Q: What surface of the target does the binder cover?

A: A patch of loops on a site-specific integrase from Alphaproteobacteria, with exposed hydrophobic side chains, arginines, an aspartate and a glycine-rich stretch. The binder is a nanobody. All structures and outcomes here come from computational prediction, and real binding may differ.

Q: These are the sequences, each numbered sequentially rather than by an antibody scheme.

Target: MAGRQAKILTSGELRRLLAHTRRSPTPERDRVIVLLSVRAGLRACEIAGLDWSMVTDARGQVSNIIELRDAIAKKGSGRRIPIHPELSQALVKLAPKALRIGPVVRSLRGGGMRANSIVNWFSCAFHAIGADGCSSHSGRRTFVTAAAKAAHRAGASLRDVQLLAGHQSIETTQRYIDGDSRAQHRLVHTL

Starting nanobody: EVQLVESGGGQVETGGSLRLSCQASGSTSSIQAMAWFRQRPGKEREFVATIRLRTGTTTYGSSVKGRFTISRDNAKSTVYLQMNSLKPEDTAVYYCYAITRRYSSWGQGTQVTVSS

In silico complex, binder last:
Amino acid sequence: MAGRQAKILTSGELRRLLAHTRRSPTPERDRVIVLLSVRAGLRACEIAGLDWSMVTDARGQVSNIIELRDAIAKKGSGRRIPIHPELSQALVKLAPKALRIGPVVRSLRGGGMRANSIVNWFSCAFHAIGADGCSSHSGRRTFVTAAAKAAHRAGASLRDVQLLAGHQSIETTQRYIDGDSRAQHRLVHTL
Amino acid sequence: EVQLVESGGGQVETGGSLRLSCQASGSTSSIQAMAWFRQRPGKEREFVATIRLRTGTTTYGSSVKGRFTISRDNAKSTVYLQMNSLKPEDTAVYYCYAITRRYSSWGQGTQVTVSS
């Protein structure tokens, strides 16, 4: 399955993908699609199902947390994801406060984009920028990998990465961690 | 679906007033908010004002706050934009916009020209 083999995005590929969104008919929306994947780790079906009520407070201000509901999450994996500043700015720009109603990501007809349309959007975008081997899963894999690598520096554990990713088993999260001989050497020398 | 028809555009002198109307038809009970946007010559479309139809809650763009007032008549499925103290920089095509949970619709626009 392409999802199990999807590449992690390089920094260059992410920059090209974001530049690609600026040339689309809907640049603000498409930027949010990318950032929901890369900065929040959402799957295509979760991006499609995301509602403004999950990312705004009672006054319609973009909140500091995504409240991803079980109903739209794969296998009921609803979760709370802190909103990265880059994603927050993109959400603010996407719609004025009073218009933050219903689906965050809307098609040109104004209804919510379907999950398969999100998948196809990524496929076309990656082809256009020459990022073969990338798919709608690549941004999420990039998010989880980066979170796993950064967890120690952030004072977080692998459990925190599991919770952000919505993994049912810690063993799924562990696949994002490799042994590092230099780190092992440093560890032993601190004992 | 919802169709939107704007009216009330025209030419007016600086300092004058103009009232735009936008009538919605079709599945109007599903509309949660209506808004005005404008596109000035050579510029991207920008937000002007919006109103939530259930509550009457309004929000304005900073360039028009204090001069423009959005209002509604839910019985007629119509929103209005009262534009006072008009300036040449208010010259634009003004677009009505309606949003539901399932879709959004744009009107075709009405020209407002403010002369010196």
């Amino acid at each position: 399955m392409a999802g199990r083999q999807a590449k992690i995005l390089t920094s260059g590929e992410l920059r090209r993908l974001l530049a690609h969104t600026r040339r689309s008919p809907t640049p603000e929306r498409d930027r949010v699609i990318v950032l929901l994947s890369v900065r929040a780790g959402l799957r295509a079906c979760e991006i499609a199902g995301l509602d403004w009520s999950m990312v705004t407070d009672a006054r319609g201000q973009v909140s500091n947390i995504i409240e991803l509901r079980d109903a739209i999450a794969k296998k009921g994996s609803g979760r709370r994801i802190p909103i990265h500043p880059e994603l927050s700015q993109a959400l603010v720009k996407l719609a004025p406060k009073a218009l933050r109603i219903g689906p965050v990501v809307r098609s040109l007809r104004g209804g919510g984009m379907r999950a398969n349309s999100i998948v196809n959007w990524f496929s076309c975008a990656f082809h256009a920028i020459g990022a073969d081997g990338c798919s709608s899963h690549s941004g999420r894999r990039t998010f989880v990998t980066a979170a796993a690598k950064a967890a120690h520096r952030a004072g977080a554990s692998l459990r925190d990465v599991q919770l952000l990713a919505g993994h049912q088993s810690i063993e799924t999260t562990q696949r994002y961690i490799d042994g590092d001989s230099r780190a092992q050497h440093r560890l032993v020398h601190t004992l | 679906e919802v169709q939107l028809v704007e009216s009330g555009g025209g030419q007016v002198e600086t300092g004058g007033s103009l009232r735009l109307s936008c009538q919605a038809s079709g599945s109007t009970s599903s509309i949660q908010a209506m808004a005005w946007f404008r596109q000035r010559p050579g510029k991207e479309r920008e937000f002007v004002a919006t109103i939530r139809l259930r509550t009457g809650t309004t929000t304005y763009g900073s360039s028009v706050k204090g001069r423009f007032t959005i209002s509604r008549d839910n019985a007629k499925s119509t929103v209005y934009l009262q534009m006072n103290s008009l300036k040449p920089e208010d010259t634009a095509v003004y677009y009505c916009y309606a949003i539901t949970r399932r879709y959004s619709s744009w009107g075709q626009g009405t020209q407002v020209t403010v002369s010196s």

The first swap is tyrosine 103 to phenylalanine in the binder's CDR3, where the tyrosine grazes the target's Arg106, Arg109, Gly110 and Gly111. Does this variant gain or lose affinity?

A: Neither; predicted affinity is conserved, so the starting design stays. The ring still skims the same residues except Arg109, and the binder's Ile99 picks up the target's Ile101. The hydroxyl seems dispensable.

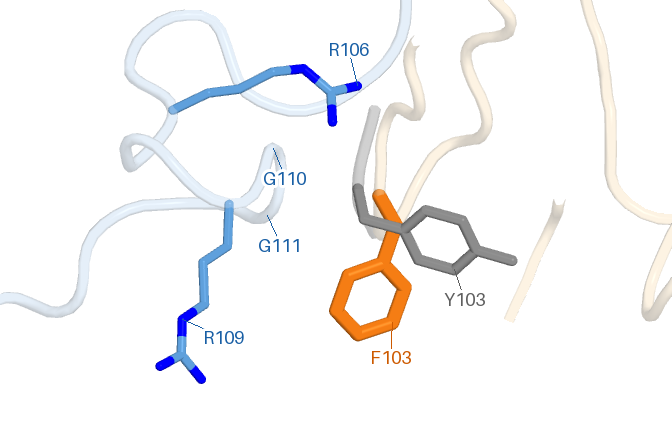
Tyrosine 103 to phenylalanine near the target's Arg106, Arg109, Gly110 and Gly111, with the old side chain gray, the new orange and target residues blue. Here and below, any dashes link polar atoms that lie close in one sampled model; the text goes by what most predictions agree on, which may be fewer bonds.

Q: Leucine 53 to isoleucine changes a CDR2 residue with no steady target contact. Should I worry about binding?

A: No, it is predicted to leave binding alone, and the swap is not kept. Isoleucine makes no lasting contact either, so moving the branch probably matters little.

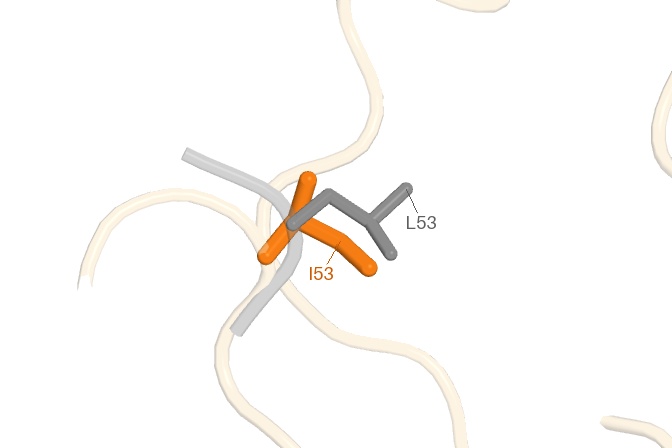
Leucine 53 to isoleucine, with no target residue close enough to draw.

Q: The binder's Ser104, in CDR3, brushes the target's Arg109 and Gly110. If serine 104 to leucine were built, would it beat the best design so far?

A: Probably not; it is predicted to fall far short and is dropped. The model cannot place this variant with confidence. Leucine may be too bulky so close to the target's loop.

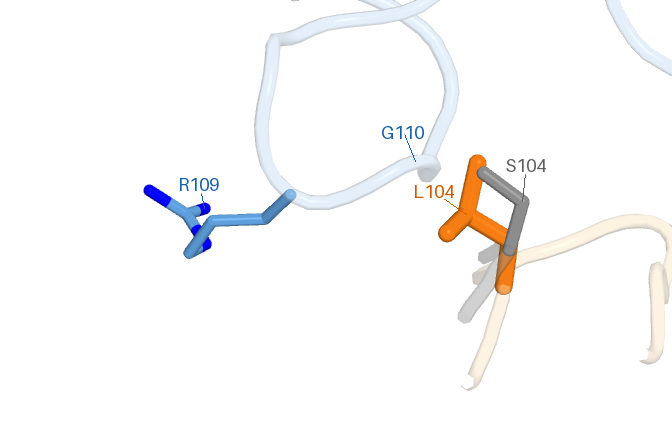
Serine 104 to leucine beside the target's Arg109 and Gly110.

Q: Take isoleucine 99 to valine, arginine 102 to glycine and tyrosine 103 to phenylalanine together, all in CDR3. Ile99 rests against the target's Arg106, Arg102 makes a backbone-to-backbone hydrogen bond with its Gly111, and Tyr103 skims that loop. Is binding lower or higher?

A: Lower, by prediction, with no reliable pose, so the set is discarded. Phenylalanine alone is neutral, which casts suspicion on the other swaps or the combination. Valine offers less packing surface and glycine may loosen CDR3, but their effects cannot be separated.

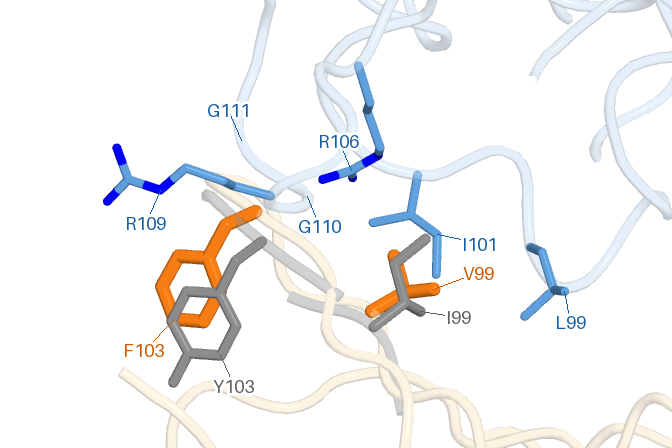
Isoleucine 99 to valine and tyrosine 103 to phenylalanine, with the target's Leu99, Ile101, Arg106 and Arg109 to Gly111.

Q: Should I expect a boost from isoleucine 99 to proline, replacing that side chain against the target's Arg106?

A: No, expect a decline; isoleucine stays. Proline lies against the target's Leu99 instead. The binder's Ser104 gains packing and a hydrogen bond with the target's Gly110, but its Arg102 loses the bond to Gly111. Proline's constrained backbone probably reshapes CDR3.

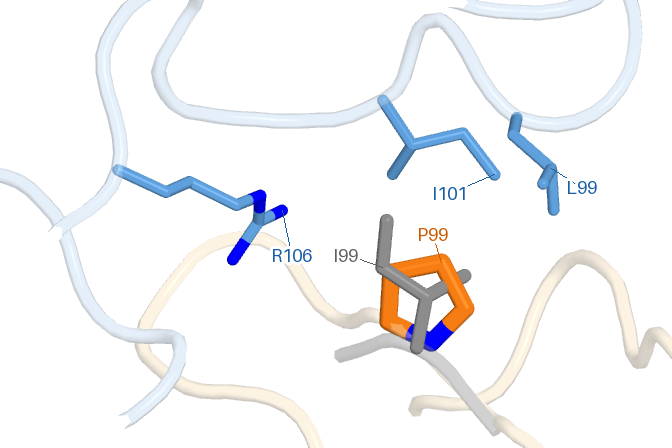
Isoleucine 99 to proline among the target's Leu99, Ile101 and Arg106.

Q: Would serine 104 to threonine be preferred for engaging the target, given the serine's light touch on the target's Arg109 and Gly110?

A: Yes, it is predicted to bind better and becomes the best design so far. Thr104 nestles against the target's Arg106 and Gly110, and the binder's Ile99 gains contact with the target's Ile101. An added methyl plausibly fills a space too tight for leucine, while keeping the hydroxyl.

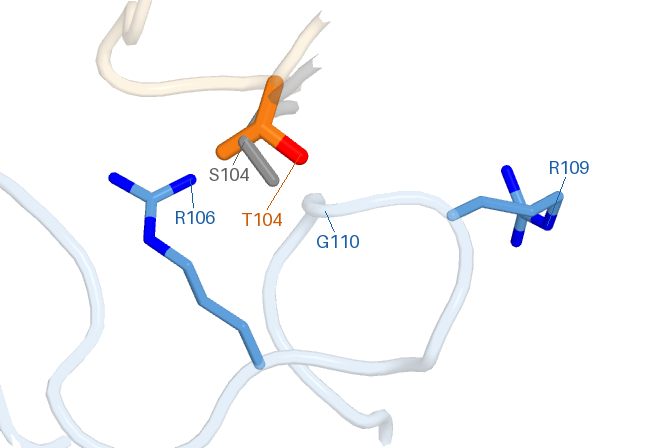
Serine 104 to threonine beside the target's Arg106, Arg109 and Gly110.

Q: In CDR2, the binder's Thr50 sits against the target's Ala98 and Leu99. Does threonine 50 to arginine gain or lose affinity?

A: It loses a great deal of predicted affinity, and threonine stays. No dependable pose emerges. A long, charged side chain probably suits this close hydrophobic contact poorly.

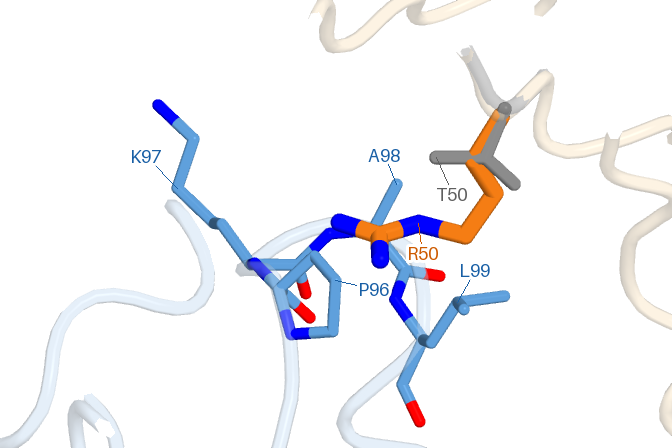
Threonine 50 to arginine, laid onto the earlier design's pose, with the target's Pro96, Lys97, Ala98 and Leu99.

Q: The binder's Arg102 bonds through its backbone to the target's Gly111. Might arginine 102 to serine wreck binding?

A: No, predicted binding holds about level, and the swap is not adopted. Serine only grazes the target's Arg106, Gly110 and Gly111, without that bond. Neither the bond nor the long side chain appears essential here.

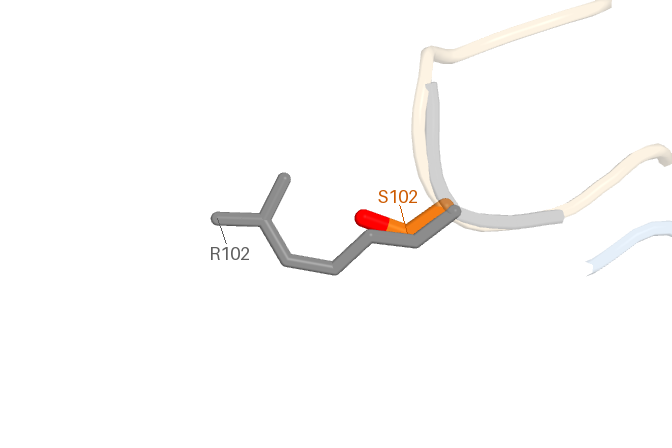
Arginine 102 to serine, with no target residue near enough to show.

Q: In CDR3, the binder's Thr100 makes a backbone hydrogen bond to the target's Arg106. Would threonine 100 to serine beat the best design so far?

A: Most likely, yes; it comes out ahead in the prediction and is carried forward. The bond remains, and the binder's neighboring Arg101 now lies against the target's Gly102. Removing the methyl may let the loop settle closer.

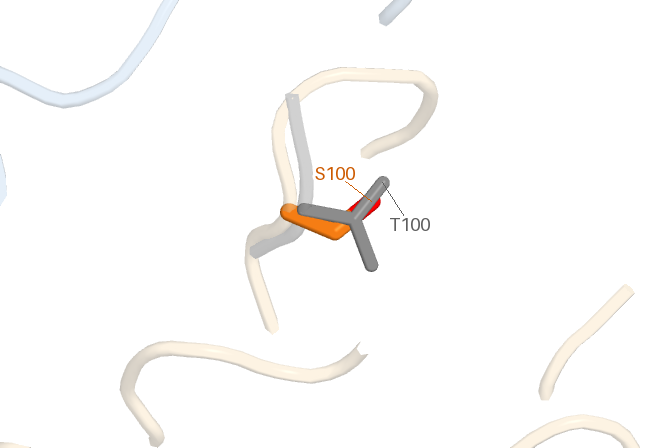
Threonine 100 to serine, with no target residue within drawing range.

Q: The binder's Ile99 now rests on the target's Ile101 and Arg106. Is binding lower or higher after isoleucine 99 to tyrosine?

A: Much lower, as modelled, and the swap is rejected. The variant has no trustworthy placement. The ring is probably too large; together with the proline result, this suggests the position depends on shape as well as hydrophobicity.

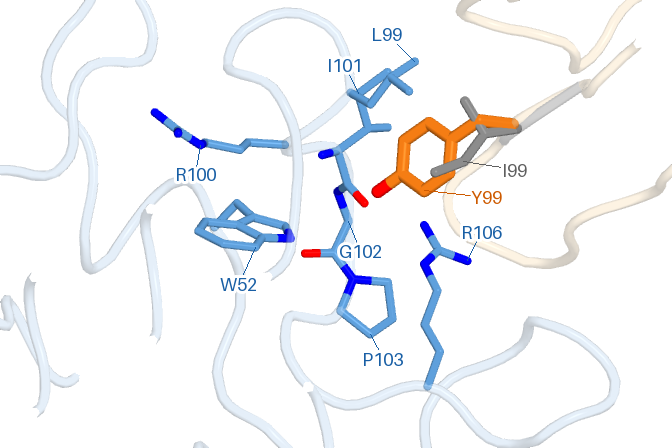
Isoleucine 99 to tyrosine, laid onto the earlier design's pose, with target residues including Trp52, Leu99, Ile101 and Arg106.

Q: The binder's Thr104 fits against the target's Arg106 and Gly110. Should I expect threonine 104 to proline to boost binding?

A: No, expect a steep decline, so threonine remains. The model finds no convincing arrangement. Proline removes both the hydroxyl and the backbone NH, and may bend CDR3 out of shape. Being compact is apparently not enough.

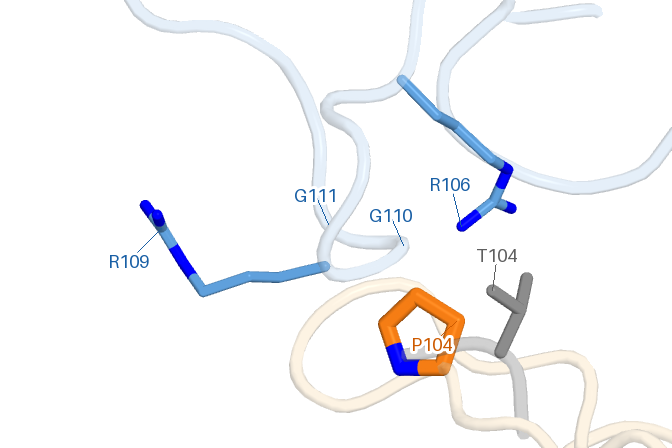
Threonine 104 to proline near the target's Arg106, Arg109, Gly110 and Gly111.

Q: At the base of CDR3, the binder's Tyr97 leans on the target's Leu99. Would tyrosine 97 to phenylalanine be preferred?

A: No; neither is predicted to bind better, so tyrosine stays. Phenylalanine keeps the contact, suggesting that the ring does the work. The binder's Glu44 also comes near the target's like-charged Glu28, with no evident net cost.

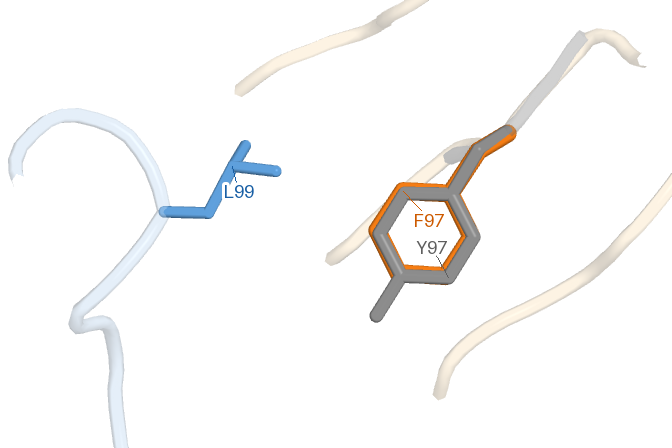
Tyrosine 97 to phenylalanine against the target's Leu99.

Q: In CDR2, the binder's Arg52 hydrogen-bonds to the backbone of the target's Ala98 and touches its Ile101. Does arginine 52 to isoleucine gain or lose affinity?

A: Neither; computed affinity is about the same, and the swap is set aside. Isoleucine merely brushes Ala98, so the arginine's contacts seem to add little overall.

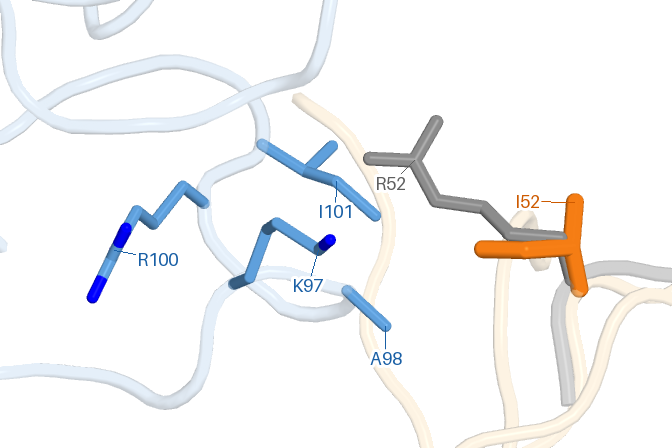
Arginine 52 to isoleucine near the target's Lys97, Ala98, Arg100 and Ile101.

Q: Consider arginine 52 to asparagine, arginine 102 to serine and tyrosine 103 to phenylalanine together. Arg52 has those same contacts, while Arg102 and Tyr103 now both skim the target's Arg106, Gly110 and Gly111, with Tyr103 also reaching Arg109. Should I worry about binding?

A: No, the set is predicted to enhance it, and all three swaps carry forward. Asn52 has no stable target contact, Ser102 forms the backbone bond with Gly111, and Phe103 keeps the tyrosine's light contacts. The serine and phenylalanine are each neutral in earlier designs and asparagine is untested alone, so no single swap earns the credit. Shedding arginines might ease repulsion from this arginine-bearing surface, though the contacts don't establish that.

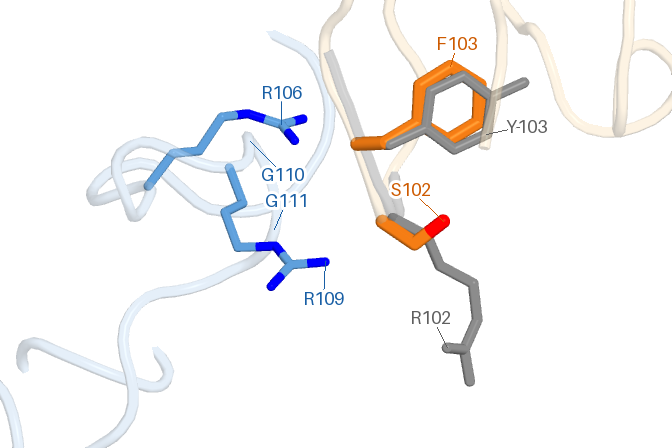
Tyrosine 103 to phenylalanine and arginine 102 to serine, with the target's Arg106, Arg109, Gly110 and Gly111.

Q: Take threonine 59 to isoleucine, arginine 101 to lysine and phenylalanine 103 to asparagine. Thr59, in CDR2, rests on the target's Ala98. Arg101 forms a salt bridge with the target's Asp51, lies against its Gly102 and bonds through the backbone to its Arg106. Phe103 skims the glycine-rich loop. Would this variant beat the best design so far?

A: Probably not; it is predicted to fall far short and is dropped. Lys101 loses the salt bridge but keeps the other contacts. Ile59 touches the target's Lys97 as well as Ala98, and Asn103 skims the same loop. The binder's Thr50 gains the target's Ala98, while its Phe47 loses the target's Leu99. The missing salt bridge is a plausible cause, since lysine is shorter and lacks arginine's forked tip, but no variant isolates it.

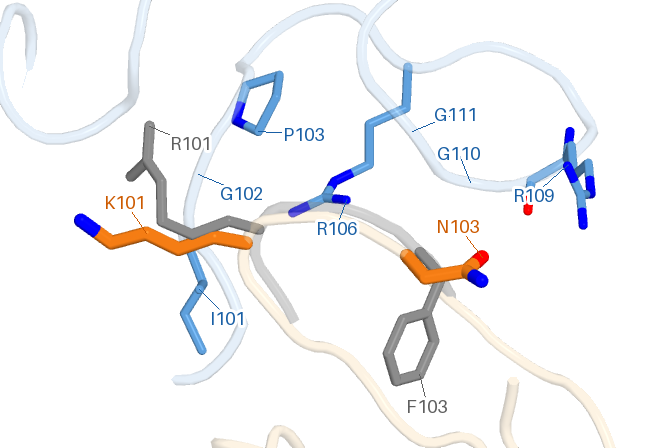
Arginine 101 to lysine and phenylalanine 103 to asparagine, with target residues including Gly102, Arg106, Gly110 and Gly111.

Q: Which design is best overall?

A: The one with Asn52, Ser100, Ser102, Phe103 and Thr104. It is predicted to bind far better than the start, with a confidently modelled interface.

Final nanobody: EVQLVESGGGQVETGGSLRLSCQASGSTSSIQAMAWFRQRPGKEREFVATINLRTGTTTYGSSVKGRFTISRDNAKSTVYLQMNSLKPEDTAVYYCYAISRSFTSWGQGTQVTVSS

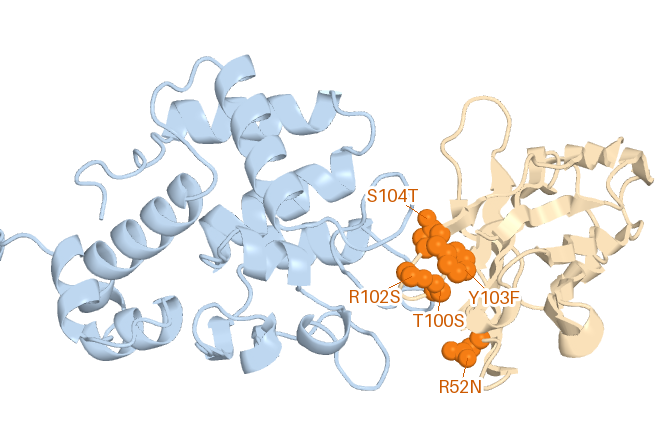
The final complex, with the target pale blue, the binder pale orange and side chains that differ from the start as orange spheres.

Q: What does this target want from a binder?

A: The predictions favor a hydrophobic cradle for the target's Leu99, made by the binder's Ala35, Phe37, Phe47, Thr50 and an aromatic ring at 97. The two phenylalanines also cover the target's Pro96, while the binder's Thr59 meets Ala98 and its Gln32 meets Ile101.

In CDR3, they favor isoleucine at 99 against the target's Ile101 and Arg106, serine at 100 with its backbone bonded to Arg106, and threonine at 104 against Arg106 and Gly110. Arginine at 101 looks worth keeping for its salt bridge to the target's Asp51. Binder positions 52, 53 and 102 appear more forgiving, and 103 accepts tyrosine or phenylalanine.

They argue against arginine at binder position 50, bulkier side chains at 99 or 104, and proline at either of those CDR3 positions.